# Fitting an antibody Fv to a charged surface on a DUF7768 protein

The site on this DUF7768 domain-containing protein from Eubacteriales mixes acidic, basic and hydrophobic side chains across helix, strand and loop. A binder must cover the nonpolar surface while compensating nearby charges for the water they lose. All structures and binding effects described here are computed, and none has been measured.

Target sequence: MLKKGMYYICSPLSASTKEEIQKNMLQARHYMESISQSFSCRAIAPHAYLPELLDDQSQRERSLGLAIGQVLLSWCDGLIVCGDVISSGMKKEIEAAEKKQIPIYFYRENRRGFYISTYRKQERKNEMQI

Starting Fv: VH: QVQLVESGGGLVKPGGSLRLSCAASGFTFSTYDMTWIRQAPGQGLEWVSYISSDGDETYYADSVKGRFTISRDNAKNSLFLQMNSLRVEDTAVYYCARYRALGRFDVWGQGTTVTVSS VL: DIQMTQSPSSLSASVGDRVTITCRASQSELTIINWYQQKPGKAPKLLIYAIDSLASGVPSRFSGSGSGTDFTLTISSLQPEDFATYYCQQFNESSPITFGQGTRLEIK

Numbering is sequential along each chain. Binder residues are marked VH or VL, and unmarked residues are the target's. Each design mutates the template, meaning the best design so far.

## The helix and its neighboring strands

The predicted effect of VL tyrosine 49 to valine with VL phenylalanine 91 to valine is weaker binding. In the template, framework residue VL Tyr49 hydrogen-bonds to Glu95, and VL Phe91 in CDR-L3 rests against Phe106 and Tyr119. Valine is probably too short for either role, although the variant cannot be placed reliably.

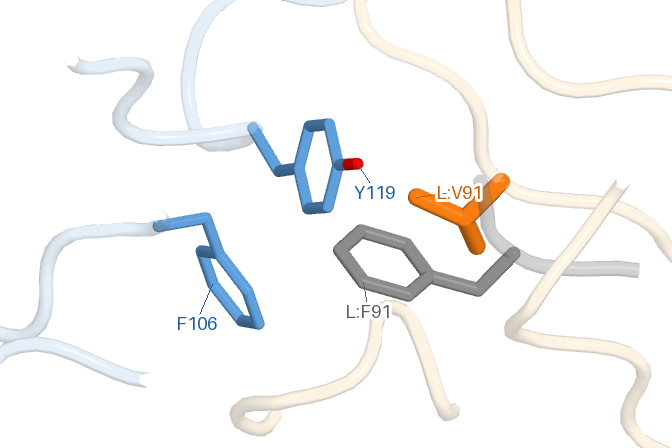
VL phenylalanine 91 to valine near Phe106 and Tyr119, with the old side chain gray, the new one orange and target residues blue. Dashes in these pictures mark polar contacts in a single prediction; the text follows the consensus of the predictions, so the two can differ.

In silico, VH arginine 100 to tyrosine with VL aspartate 52 to glutamine should lower affinity sharply. VH Arg100 in CDR-H3 forms a salt bridge with Glu98, as VL Asp52 in CDR-L2 does with Lys91. No dependable complex emerges, plausibly because both replacements are neutral.

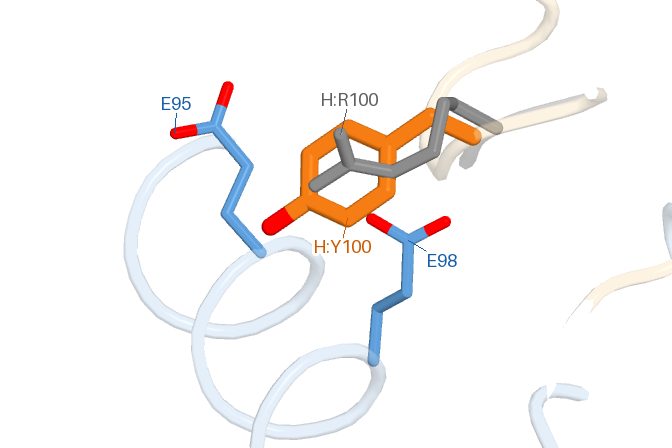
VH arginine 100 to tyrosine, overlaid on the template's pose near Glu95 and Glu98.

The design pairing VL aspartate 52 to threonine with VL serine 53 to lysine shows a large predicted loss in affinity. Both original residues engage Lys91, VL Ser53 through a hydrogen bond. The new geometry is uncertain, but removing an acid and adding a base may repel that target lysine.

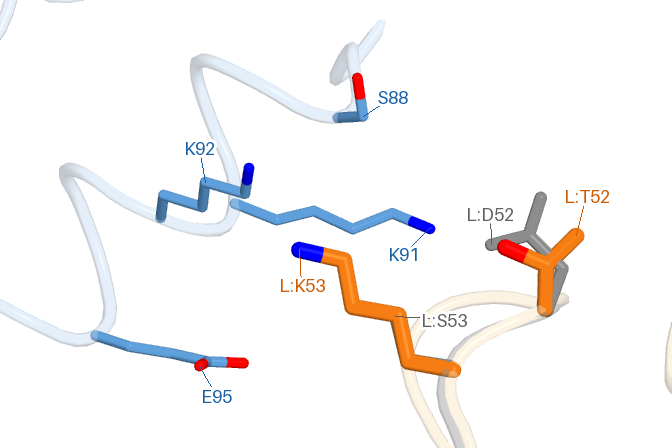
VL aspartate 52 to threonine and serine 53 to lysine, overlaid on the template's pose near Lys91, Lys92 and Glu95.

## The light-chain loops around Phe106 and Arg108

The computed verdict on VL glutamate 29 to isoleucine with VL serine 94 to glycine is improved binding, and both enter the template. The old residues only graze Arg108. VL Ile29 finds no steady partner, and VL Gly94 brushes Gln122 and Arg124, so local contacts explain little. Elsewhere, VH Arg104 gains a salt bridge with Glu95 while VH Tyr99 loosens from Tyr119.

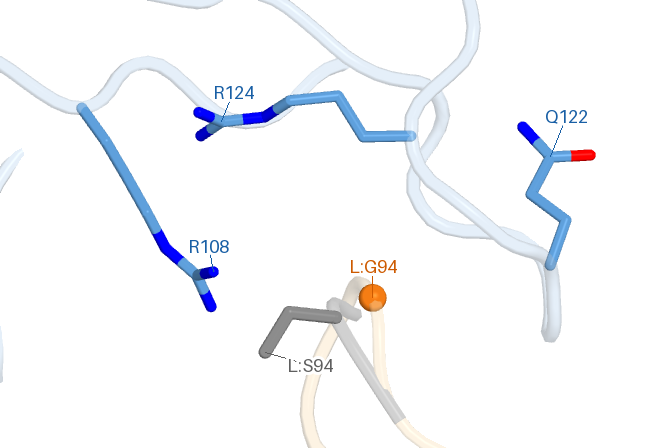
VL serine 94 to glycine, with Arg108, Gln122 and Arg124.

Computed against this template, VH threonine 31 to alanine, VH serine 53 to threonine, VL tyrosine 49 to arginine and VL glutamate 93 to tyrosine are together strongly negative for binding. Beforehand, VH Thr31 meets Gln101, VL Tyr49 bonds to Glu95, and VL Glu93 lies against Phe106 and Ser117. Without a trustworthy pose, the cause remains unresolved.

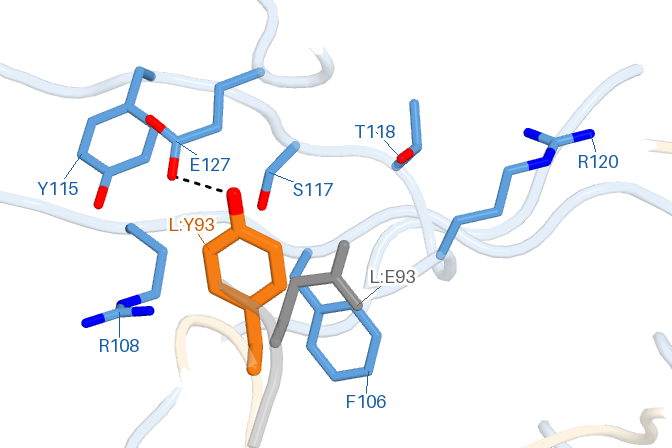
VL glutamate 93 to tyrosine, with Phe106, Arg108 and Ser117.

VH tyrosine 99 to phenylalanine with VL leucine 30 to methionine is expected to strengthen binding, and both are kept. VL Leu30 has no stable contact in the template, whereas VL Met30 nestles among Val81, Gly83, Asp84, Ile86 and Phe106. Its flexible, unbranched chain may suit this partly hydrophobic patch. VH Phe99 also settles against Tyr119, so either mutation could be responsible.

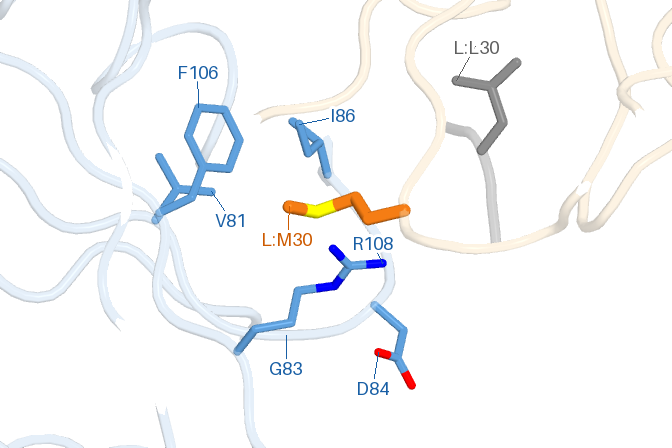
VL leucine 30 to methionine, with Val81, Gly83, Asp84, Ile86 and Phe106.

## CDR-H3 between the helix and Tyr119

In silico, combining VH serine 52 to asparagine, VH phenylalanine 99 to tyrosine, VL isoleucine 51 to threonine and VL glycine 94 to serine should lower affinity. VH 52 and VL 51 lack steady contacts before and after, and VH Tyr99 still meets Tyr119. However, VH Leu102 loses its backbone hydrogen bond to Tyr119 and its contact with Glu95, suggesting an indirect disturbance of CDR-H3.

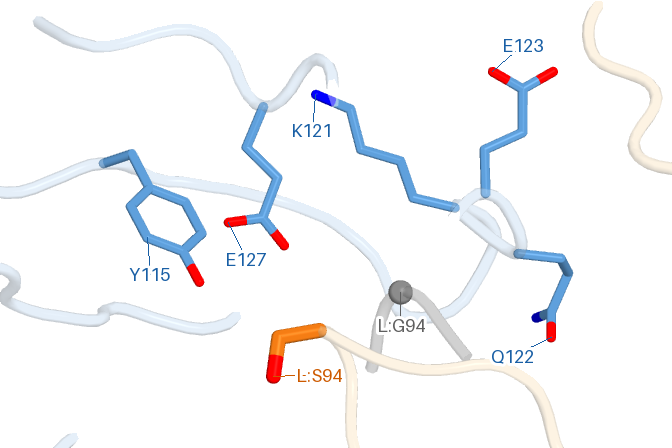
VL glycine 94 to serine, with Tyr115, Lys121, Gln122 and Glu123.

A design with VH arginine 100 to methionine, VH leucine 102 to phenylalanine, VL isoleucine 29 to phenylalanine and VL isoleucine 97 to leucine shows a predicted loss in affinity. VH Met100 touches Glu98 but cannot pair with its charge, and VH Phe102 keeps the helix contacts but loses Ile86. These losses may outweigh new contacts, such as VL Phe29 with Asp84.

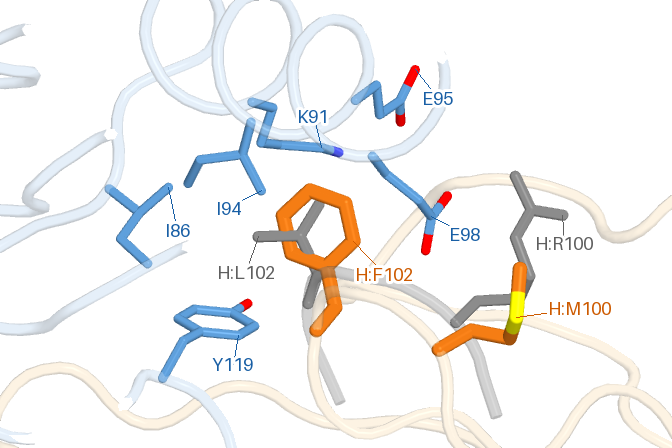
VH arginine 100 to methionine and leucine 102 to phenylalanine, with Ile86, Ile94 and Glu98.

The modelled verdict on VH phenylalanine 99 to leucine with VL serine 95 to alanine is reduced binding. VH Leu99 retains Tyr119 and adds Arg120, but the backbone hydrogen bond between VL 95 and Lys121 disappears. Either the missing aromatic ring or a shifted CDR-L3 could account for the decline.

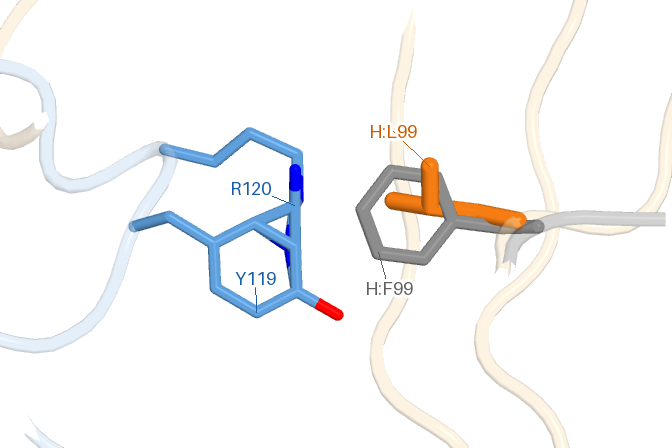
VH phenylalanine 99 to leucine, with Tyr119 and Arg120.

Computed against the template, VH arginine 100 to serine, VH leucine 102 to glutamine, VL isoleucine 32 to leucine and VL glycine 94 to valine are strongly negative for binding. No reliable pose results. The mutations remove Glu98's charged partner, make the residue facing Ile94 polar and reshape the one facing Ile86, any of which may contribute.

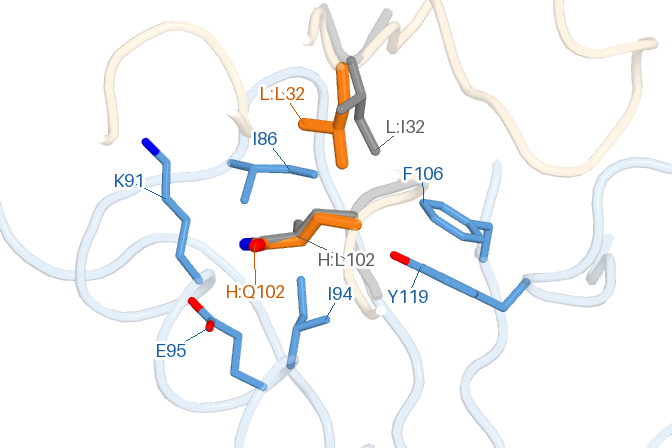
VH leucine 102 to glutamine and VL isoleucine 32 to leucine, overlaid on the template's pose near Ile86 and Ile94.

## CDR-L3 along the strands and CDR-H3 at the helix

VH arginine 100 to lysine, VL threonine 31 to glutamate, VL asparagine 92 to aspartate and VL glutamate 93 to proline are expected to strengthen binding, and all join the template. The salt bridge with Arg108 passes from VL Glu93 to VL Asp92, while VL Pro93 maintains contact with Phe106. VL Glu31 adds a backbone hydrogen bond to Asp84. These contacts may offset VH Lys100 touching Glu98 without a salt bridge in this model.

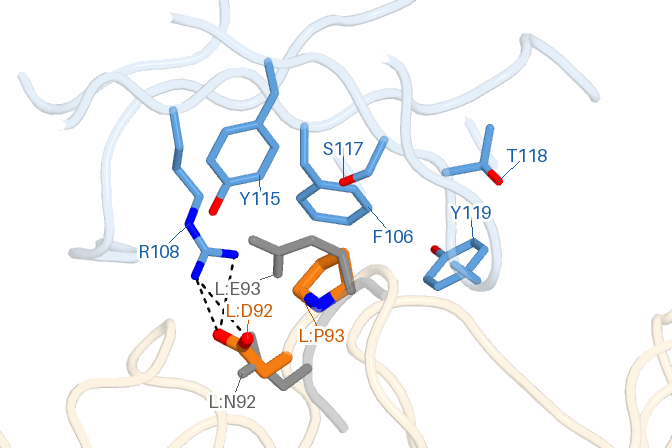
VL asparagine 92 to aspartate and glutamate 93 to proline, with Phe106 and Arg108.

In silico, VH arginine 104 to asparagine with VL isoleucine 97 to phenylalanine should raise affinity, and both are carried forward. VL Phe97 lies against Arg120, which isoleucine only grazes, and aromatic rings generally pair well with arginine. The backbone of VH Ala101 gains a hydrogen bond to Tyr119. The salt bridge from VH 104 to Glu95 is lost and appears dispensable here.

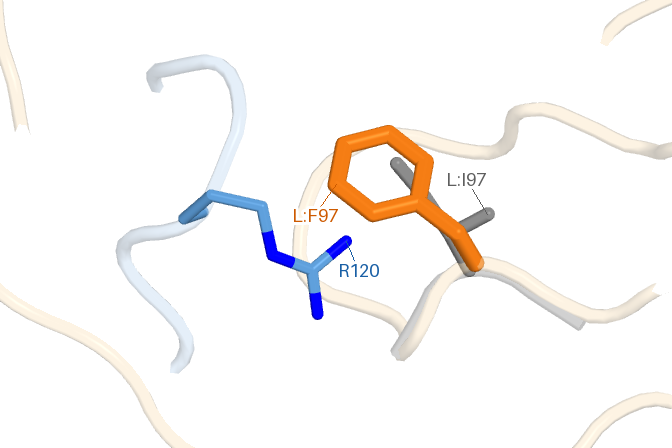
VL isoleucine 97 to phenylalanine, with Arg120.

The design with VH lysine 100 to histidine and VL proline 96 to glutamine shows a large predicted loss in affinity. In the current template, VH Lys100 does form a salt bridge with Glu98, where the shorter, mostly neutral histidine offers a hydrogen bond. Lost charge is a plausible cause. VL 96 only brushes Arg120 either way, though removing proline could loosen the loop.

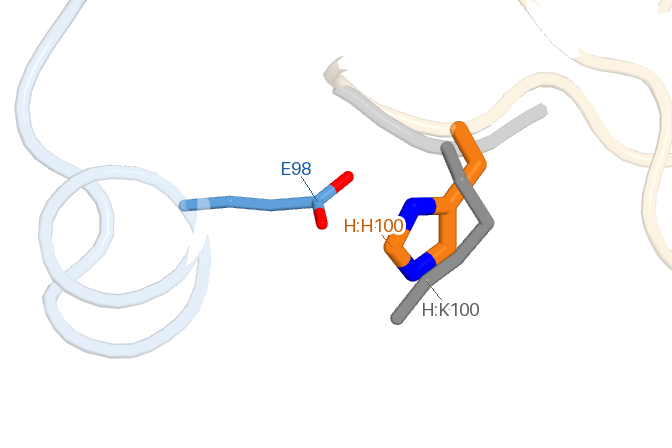
VH lysine 100 to histidine, with Glu98.

The computed verdict on VH phenylalanine 99 to isoleucine with VL glycine 94 to asparagine is reduced binding. Tyr119 loses both its packing with VH 99 and its backbone hydrogen bond with VL 94, and VH Leu102 loses contact with Lys91 and Glu95. New hydrogen bonds from VL Asn94 to Tyr115 and Ser117 apparently do not compensate.

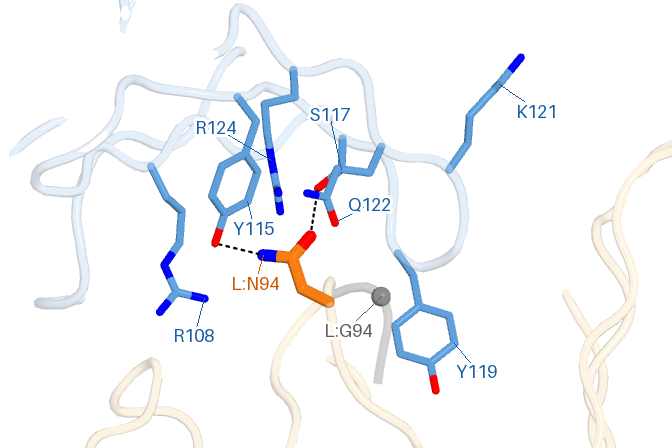
VL glycine 94 to asparagine, with Tyr115, Ser117 and Tyr119.

## The whole interface

The best design is the template that acquires VH Asn104 and VL Phe97. It also carries VH Phe99 and Lys100, and VL Ile29, Met30, Glu31, Asp92, Pro93 and Gly94. Its interface is confidently modelled, and its predicted binding is far better than that of the starting Fv.

Final Fv: VH: QVQLVESGGGLVKPGGSLRLSCAASGFTFSTYDMTWIRQAPGQGLEWVSYISSDGDETYYADSVKGRFTISRDNAKNSLFLQMNSLRVEDTAVYYCARFKALGNFDVWGQGTTVTVSS VL: DIQMTQSPSSLSASVGDRVTITCRASQSIMEIINWYQQKPGKAPKLLIYAIDSLASGVPSRFSGSGSGTDFTLTISSLQPEDFATYYCQQFDPGSPFTFGQGTRLEIK

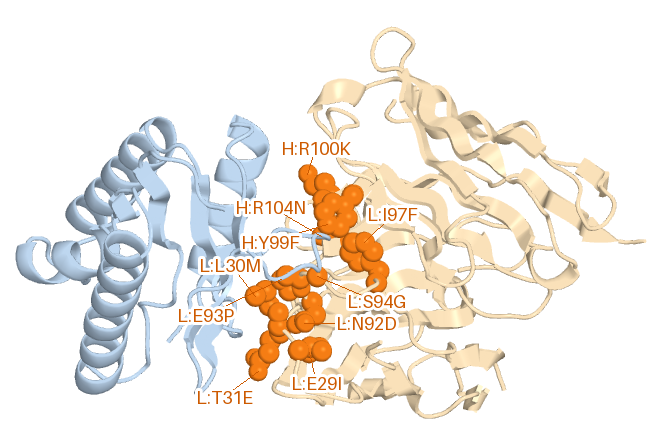
The final complex, with the target pale blue, the binder pale orange and side chains that differ from the start as orange spheres.

Because every design combines mutations, preferences at single positions are inferred. The predictions favor complementary charges: lysine or arginine at VH 100 for Glu98, aspartate at VL 52 for Lys91, and an acid in CDR-L3 for Arg108. Hydroxyls on VL Tyr49 and VL Ser53 supply hydrogen bonds to the helix.

Between these charges, the predictions favor aliphatic side chains at VH 102, VL 30 and VL 32 to cover Ile94 and Ile86. Phenylalanines at VL 91, VH 99 and VL 97 suit Phe106, Tyr119 and Arg120, and glycine at VL 94 may let the backbone approach Tyr119. The changes to avoid are neutralizing VH 100 or VL 52, placing a base beside Lys91, making VH 102 polar, enlarging VL 94 and replacing interface aromatics with smaller aliphatic residues.